# Variants of an antibody Fv against Luteimonas adenylosuccinate lyase

The target is adenylosuccinate lyase from an unclassified Luteimonas, and the sequence used here may be a single domain of it.

Target sequence: MPHRNLDTLFAAWEGELVLLFEAKPGIEEFWQHWHEREAVIERLVTPELAAFADAAFDRLLTLAEAHGYGRRPRRTATDQTADTAATPPAPNTPSTR

Starting Fv: VH: QVQLVQSGAEVKKPGASVKVSCKAFGYISKFDLIHWVRQAPGQGLEWVGWIFPNNGKTNYAQKFQGRVTMTRDTSISTAYMELSRLRSDDTAVYYCARGDLFYLAFDIWGQGTMVTVSS VL: DIQMTQSPSSVSASVGDRVTIACRASESVVDYLNWYQQRPGKAPQLLIYAADNLHSGVPSRFSGSGSGTDFTLTINSLQPEDFATYYCQQGPINSSTFGGGTKLEIK

Predicted starting complex, target first:
Amino acid sequence: MPHRNLDTLFAAWEGELVLLFEAKPGIEEFWQHWHEREAVIERLVTPELAAFADAAFDRLLTLAEAHGYGRRPRRTATDQTADTAATPPAPNTPSTR
Amino acid sequence: QVQLVQSGAEVKKPGASVKVSCKAFGYISKFDLIHWVRQAPGQGLEWVGWIFPNNGKTNYAQKFQGRVTMTRDTSISTAYMELSRLRSDDTAVYYCARGDLFYLAFDIWGQGTMVTVSS
Amino acid sequence: DIQMTQSPSSVSASVGDRVTIACRASESVVDYLNWYQQRPGKAPQLLIYAADNLHSGVPSRFSGSGSGTDFTLTINSLQPEDFATYYCQQGPINSSTFGGGTKLEIK
């Protein structure tokens, strides 16, 4: 049962990614989407599912890299102290702000 | 401001098809989906499917697979839903609604199109 | 497909009351549970998205909470204009499901 739930989420996410690649999002828009989905799935990952989830994440990351979304910019220690959060561009979607 | 305006009410006989249009006014993002949701008289909301206007890709609820076709014409900012082999339990108000790829919420709704299927 | 169960199916309350409506998903899939208000004869309108975010223009007396499989919509000071049917909705992009609705009647 836990594998089936994660399988469903990863399949839905891959479908979203295919659409996203067609829309050619900016770097910030893409990683905003990625972070939202990653957070949801990670809440459901138990220790016994970790290897399964890691393999699925790796496959989707490879797919993203193939479409030009290789690595998000890493924050340095200086950036972290000067700016605790960058506001991503708002997509044309319902938002909190 | 974004607005979705749907075609007028339809009366059909069993076995016919109906095609409902949904025209968007205002800004539509390249990330926006158009969903179709129906509501039989006195009943709840039932998701029919979506179309991604950016590339025309569709996804249909299993219940409607084989009977529904969603299309779009980007030159006039219009999405369509066609339902074939109609039967009396397809009588409903059919809504189009805008959704996104991030929260999957339907933030703008059309006014609805009543489709009546009767002998 | 995920089944969404709303309770109660109907509720009667007075102006000024606090009303809580529950929504339960058959599986824990996402926190993208959304709430809609539908007044008689009108299209639904988005109230709350992603469990607890108020849509633009929605009065602060509305709030949402929950995660996993159990979600609630709360109206903290019921007003006459809140007479409506409320729906929850959830689903990944390849499937979307609405709850059966909760009809809120004002005494």
């Amino acid at each position: 049962m836990p594998h089936r739930n994660l399988d469903t989420l990863f399949a839905a996410w891959e479908g979203e990614l295919v659409l996203l690649f067609e829309a050619k999002p900016g770097i910030e828009e893409f990683w905003q989407h990625w972070h939202e989905r990653e957070a949801v799935i990670e809440r459901l990952v138990t220790p016994e599912l970790a290897a399964f989830a890691d393999a699925a994440f790796d496959r989707l990351l490879t797919l993203a890299e193939a479409h030009g979304y290789g690595r998000r910019p890493r924050r340095t220690a200086t950036d972290q102290t000067a700016d605790t959060a960058a506001t991503p561009p708002a997509p044309n979607t319902p938002s909190t702000r | 401001q974004v607005q979705l305006v749907q075609s007028g009410a339809e009366v059909k006989k069993p076995g016919a098809s109906v095609k409902v249009s949904c025209k968007a006014f205002g800004y539509i993002s390249k990330f926006d989906l158009i969903h179709w949701v129906r509501q039989a008289p006195g009943q709840g909301l039932e998701w029919v499917g979506w179309i991604f206007p950016n590339n025309g890709k569709t996804n249909y609820a299993q219940k409607f697979q084989g009977r529904v076709t969603m299309t779009r014409d980007t030159s006039i900012s219009t999405a369509y839903m066609e339902l074939s082999r109609l039967r009396s339990d397809d009588t409903a108000v059919y809504y189009c609604a805008r959704g996104d790829l991030f929260y999957l919420a339907f933030d703008i709704w059309g006014q609805g199109t009543m489709v009546t299927v009767s002998s | 497909d995920i089944q969404m169960t709303q309770s109660p199916s109907s509720v009667s309350a007075s102006v000024g009351d606090r009303v809580t409506i529950a929504c339960r998903a058959s599986e824990s899939v996402v926190d993208y549970l959304n709430w809609y208000q539908q007044r008689p004869g009108k299209a639904p309108q988005l109230l709350i998205y992603a469990a607890d975010n108020l849509h633009s223009g929605v009065p602060s007396r509305f709030s949402g909470s929950g995660s996993g499989t159990d979600f609630t919509l709360t109206i903290n000071s019921l007003q006459p204009e809140d007479f409506a049917t409320y729906y929850c909705q959830q689903g990944p992009i390849n499937s979307s499901t609405f709850g059966g609705g909760t009809k809120l009647e004002i005494k």

The site is mostly helical. It combines hydrophobic residues (L9, L19, L20, V40) with glutamates (E16, E22, E29) and arginines (R4, R37, R43). Target residues have no prefix, while H: and L: mark the binder's heavy and light chains, each numbered sequentially. All structures and changes in binding described here are computed, not measured.

## Trial 1: H:N55V/H:K57F

H:N55V/H:K57F leaves predicted affinity about the same, so the starting design remains the running best. In CDR-H2, the valine lies against E22, which the asparagine only grazes, and the phenylalanine keeps the lysine's contact with L19 while also reaching E22. The pose shifts, adding CDR-H3 contacts but removing the hydrogen bonds from H:K30 to the backbone of A23 and K24. These gains and losses may cancel.

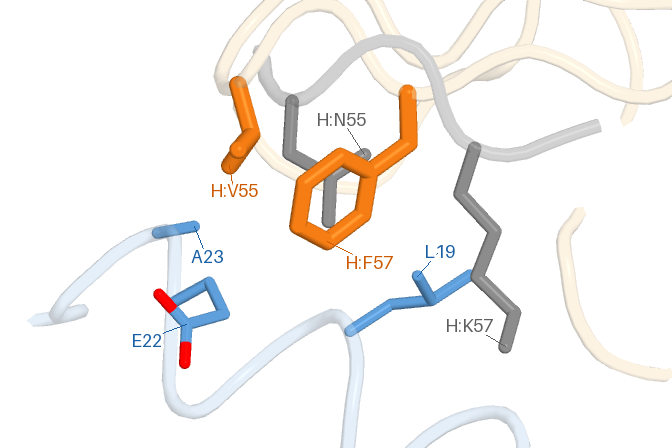
H:N55V/H:K57F beside L19, E22 and A23, with old side chains in gray, new ones in orange and target residues in blue. The close-ups each come from a single predicted structure, whose polar contacts are dashed; some don't hold up in repeat predictions, and the text doesn't count them.

## Trial 2: H:D100T

H:D100T is predicted to bind better and is carried forward. Neither side chain at this CDR-H3 position touches the target consistently, so direct contacts do not explain the gain. The Fv settles differently, bringing L:V30 against L44 and easing L:P92 away from A12.

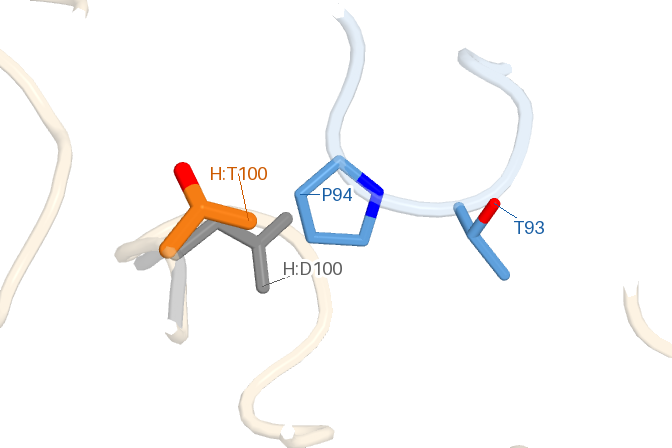
H:D100T with target residues T93 and P94.

## Trial 3: H:W50M

With H:W50M, predicted affinity is far lower than for the running best. The CDR-H2 tryptophan rests against L19, whereas the methionine variant cannot be placed reliably on the target. A broad, rigid ring probably offers L19 a surface, and nearby loops a support, that a flexible side chain cannot.

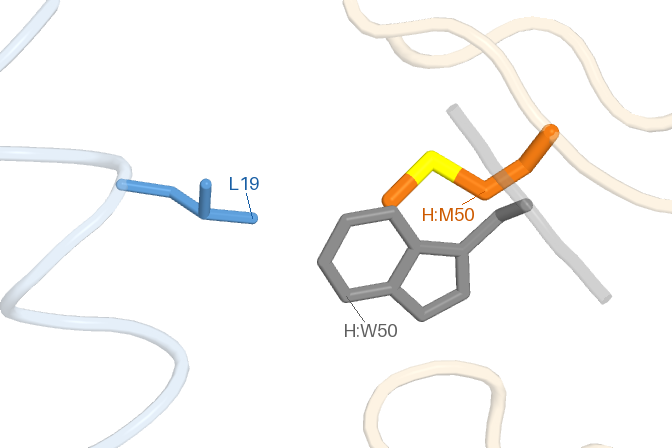
H:W50M with target residue L19.

## Trial 4: H:T100V

H:T100V comes out far behind in the prediction. The threonine has no persistent target contact to lose, yet the valine variant yields no trustworthy model of the complex. Valine has nearly the same shape, with a methyl in place of the hydroxyl. Together with the aspartate result, this suggests that the position suits a polar but uncharged group, perhaps to maintain the shape of CDR-H3.

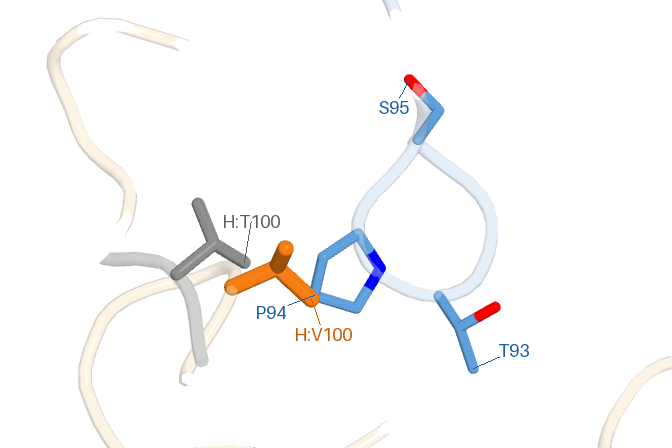
H:T100V laid onto the earlier design's pose, with target residues T93, P94 and S95.

## Trial 5: H:F52L/L:Y49P

H:F52L/L:Y49P is expected to reduce affinity sharply. In the running best, H:F52 meets L19 and the framework residue L:Y49 skims target N92, but the variant has no dependable pose to compare. Losing the ring beside L19 could be responsible, as could putting proline into a framework strand.

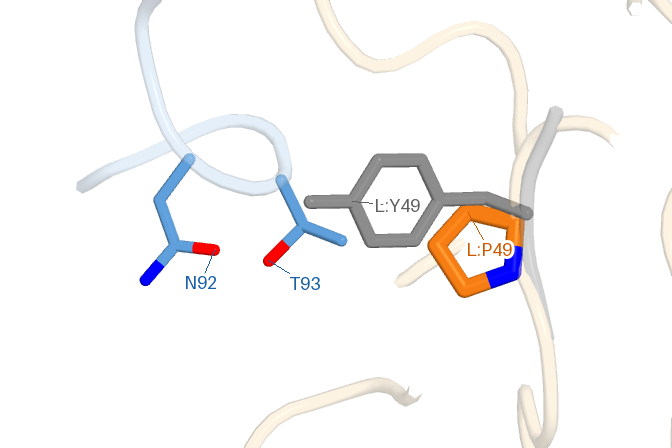
L:Y49P laid onto the earlier design's pose, with target residues N92 and T93.

## Trial 6: H:L33V/L:Y49I

The H:L33V/L:Y49I variant is predicted to bind much more weakly. The original residues only brush L19 and N92, respectively, and neither replacement holds a contact in the shifted pose. Such small losses hardly explain the drop. The two beta-branched side chains may instead disturb packing within the Fv.

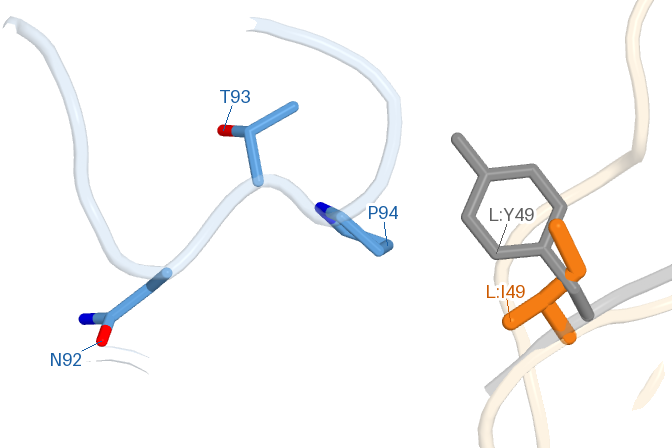
L:Y49I with target residues N92, T93 and P94.

## Trial 7: H:F102L/L:I93Q

Predicted affinity is lower for H:F102L/L:I93Q. The ring of H:F102 in CDR-H3 sits against E29 and H33, while leucine makes only glancing contacts along that helix. In CDR-L3, glutamine preserves the isoleucine's contact with E16, and the shifted pose adds a salt bridge between L:D52 and R43. The lost ring is the likelier cause, though it is not tested alone.

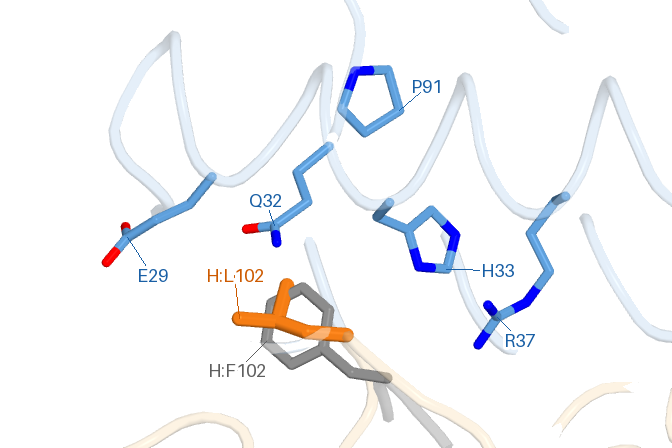
H:F102L with target residues E29, Q32, H33 and R37.

## Trial 8: H:F102Y/L:Y49W

H:F102Y/L:Y49W is predicted to bind worse than the running best. The tyrosine stays against E29 and H33 and adds a hydrogen bond to the E29 backbone, while the tryptophan trades a faint contact with target N92 for packing against P94. These contacts do not account for the result. Burying a hydroxyl or fitting a larger framework ring may cost more than it returns.

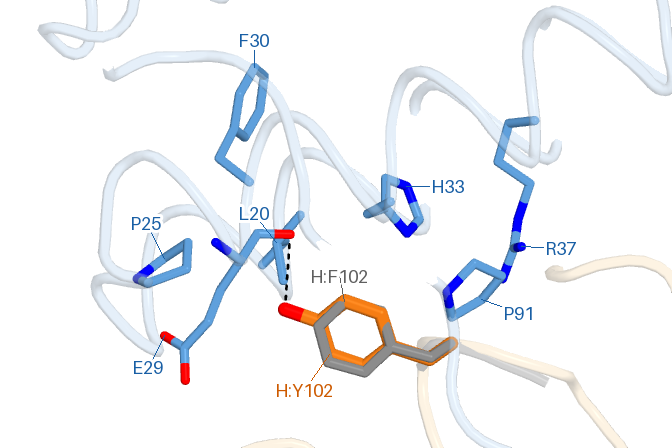
H:F102Y with surrounding target residues including L20, E29, H33 and R37.

## Trial 9: L:P92I

L:P92I comes out behind in the prediction. The CDR-L3 proline lies at the edge of contact with A12, and after a shift in pose the isoleucine is just as marginal against V40. The added bulk finds no real packing and may alter how the loop sits.

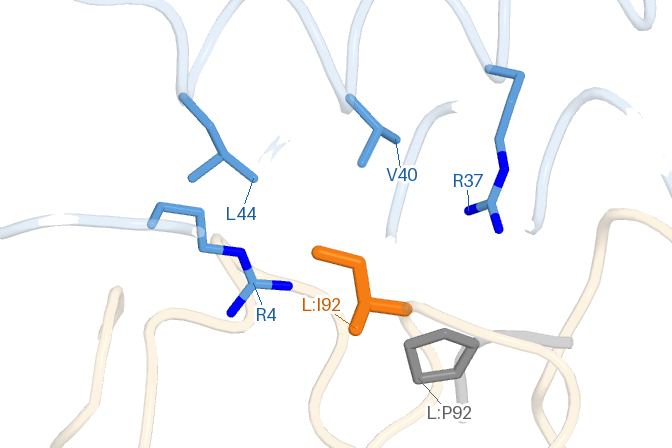
L:P92I with R4, R37, V40 and L44, the old binder laid onto the new pose.

## Trial 10: L:Y32F/L:Y49F

Removing two hydroxyls through L:Y32F/L:Y49F is expected to reduce affinity. L:Y32 in CDR-L1 touches L9, R37 and V40 and hydrogen-bonds to R37. In the shifted pose, phenylalanine stays against R37 and V40 but loses L9 and the hydrogen bond, while L:F49 has no lasting contact. The missing bond to R37 is a plausible cause, although either mutation could contribute.

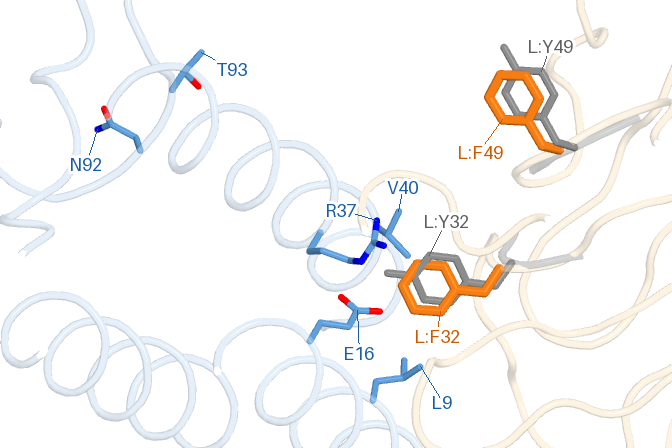
L:Y32F/L:Y49F with target residues including L9, R37, V40 and N92.

## Trial 11: L:V30A/L:P92S

L:V30A/L:P92S is predicted to bind more tightly, and both mutations join H:D100T in the running best. The CDR-L1 valine contacts V40, R43 and L44, whereas the alanine sits against L9. Serine, like proline, only grazes A12, but its neighbour L:I93 now reaches A12, G15 and L19. A smaller side chain and a freer backbone may let the light chain seat itself better, though their contributions cannot be separated.

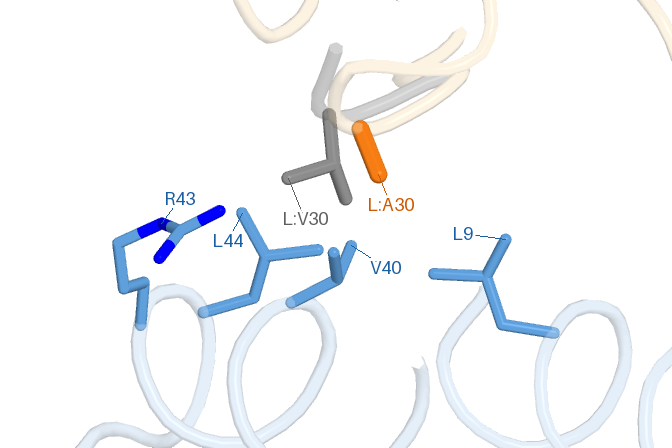
L:V30A with target residues L9, V40, R43 and L44.

## Trial 12: H:L101M/L:I93F

Predicted affinity is much lower with H:L101M/L:I93F. H:L101 in CDR-H3 nestles among E16, L19 and L20, and its backbone hydrogen-bonds to R37. Methionine retains only E16. The phenylalanine keeps the isoleucine's contacts except A12, and the Fv adopts a different pose. This stretch of helix may need compact, branched side chains at one or both positions.

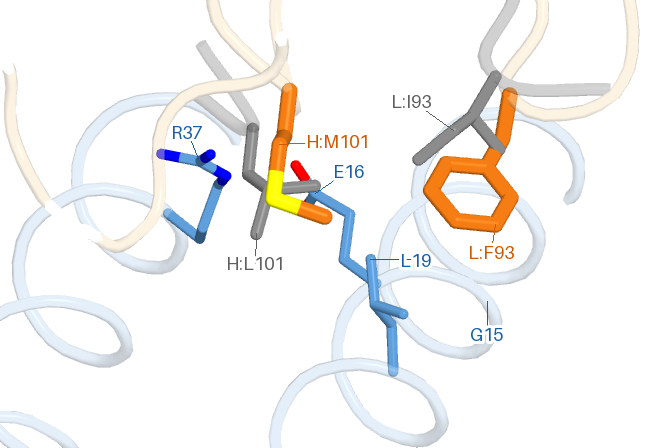
H:L101M/L:I93F with G15, E16, L19 and R37, the old binder laid onto the new pose.

## Trial 13: H:N55S/H:Y103I

H:N55S/H:Y103I is expected to enhance affinity, and the pair is carried forward. Where the asparagine only brushes L19 and E22, serine hydrogen-bonds to E22, and nearby H:K57 gains a salt bridge to the same glutamate. L:I93 meanwhile loses contact with A12 and L19. Better polar pairing with E22 is a reasonable explanation. Neither H:Y103 nor H:I103 engages the target steadily, but an indirect effect on CDR-H3 remains possible.

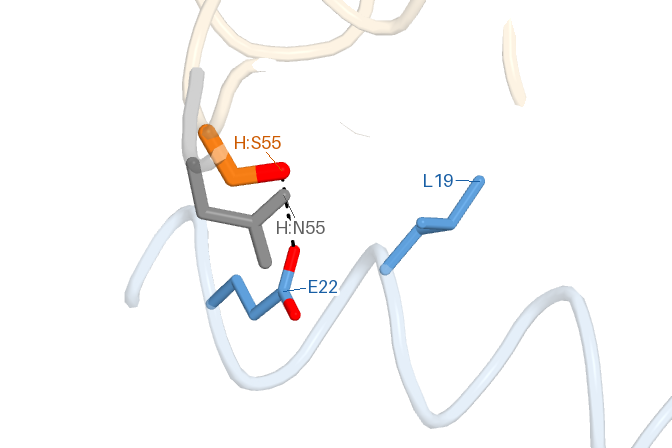
H:N55S with target residues L19 and E22.

## Trial 14: H:F52K/L:E27H

H:F52K/L:E27H comes out far behind the running best in the prediction. The lysine still reaches L19, but the surrounding loop loses the H:S55 hydrogen bond to E22, along with the packing of H:N54 against A23 and H:K57 against E22. In CDR-L1, histidine gives up the glutamate's salt bridge to R4 and merely skims N5. Losses on either chain could explain the drop.

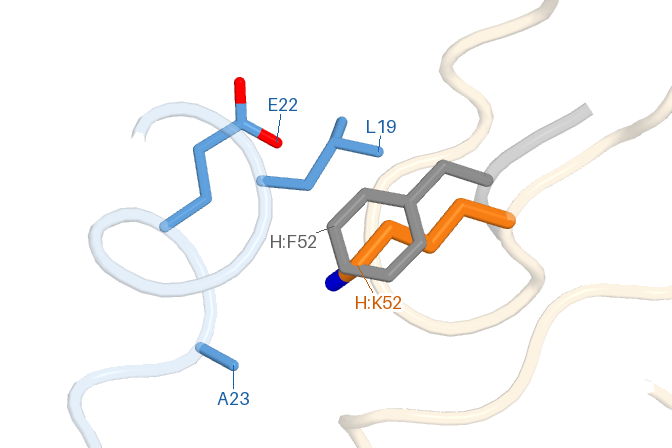
H:F52K with target residues L19, E22 and A23.

## Trial 15: H:F102L/L:I93L

H:F102L/L:I93L is predicted to bind far worse. H:L102 loses the phenylalanine's contacts with E29 and H33 and its backbone hydrogen bond to R37, leaving only a light touch on E36 and R37. L:L93 keeps E16 but not G15. As in trial 7, the ring seems to matter, although both trials also mutate L:I93.

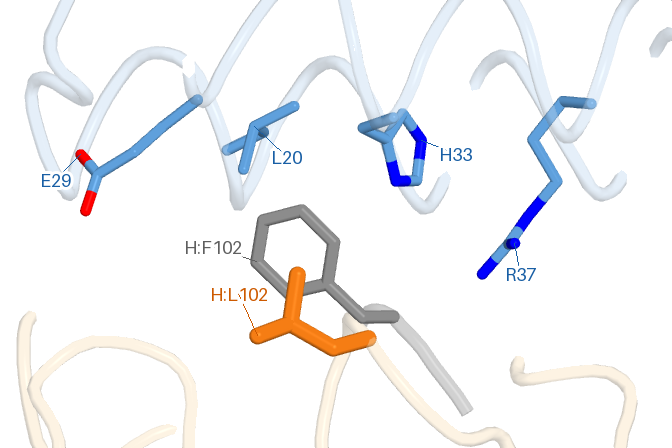
H:F102L with target residues L20, E29, H33 and R37.

## The final design and what the target wants

The best design overall comes from trial 13 and carries H:N55S/H:D100T/H:Y103I/L:V30A/L:P92S. It is predicted to bind far better than the start, and its interface is modelled with confidence.

Final Fv: VH: QVQLVQSGAEVKKPGASVKVSCKAFGYISKFDLIHWVRQAPGQGLEWVGWIFPNSGKTNYAQKFQGRVTMTRDTSISTAYMELSRLRSDDTAVYYCARGTLFILAFDIWGQGTMVTVSS VL: DIQMTQSPSSVSASVGDRVTIACRASESVADYLNWYQQRPGKAPQLLIYAADNLHSGVPSRFSGSGSGTDFTLTINSLQPEDFATYYCQQGSINSSTFGGGTKLEIK

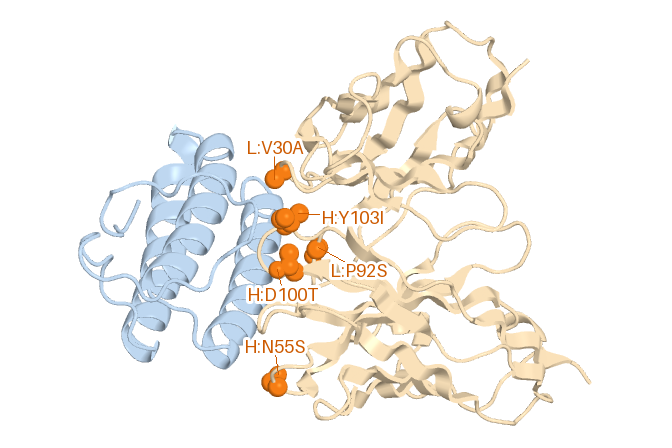
The final complex, with the target in pale blue, the binder in pale orange and side chains that differ from the start as orange spheres.

The predictions favor hydrophobic cover for L19 and L20, supplied by aromatic H:F31, H:W50 and H:F52 and branched H:L101, with the H:F102 ring against E29 and H33. Of these, only H:W50 is tested alone. The target's charged residues appear to suit polar partners: H:S55 and H:K57 for E22, L:E27 for R4 and L:D31 for R43. R37 meets the CDR-H3 backbone and the ring of L:Y32, although the tyrosine's hydrogen bond is absent from the final model.

The predictions also favor threonine at H:100 and, as a pair, small residues at L:30 and L:92. They argue against removing the interface's aromatic rings, placing valine at H:100 or adding bulk at L:92. Every variant that alters L:Y49 or L:I93 also falls behind, always alongside a second mutation, so tyrosine and isoleucine remain the cautious choices there.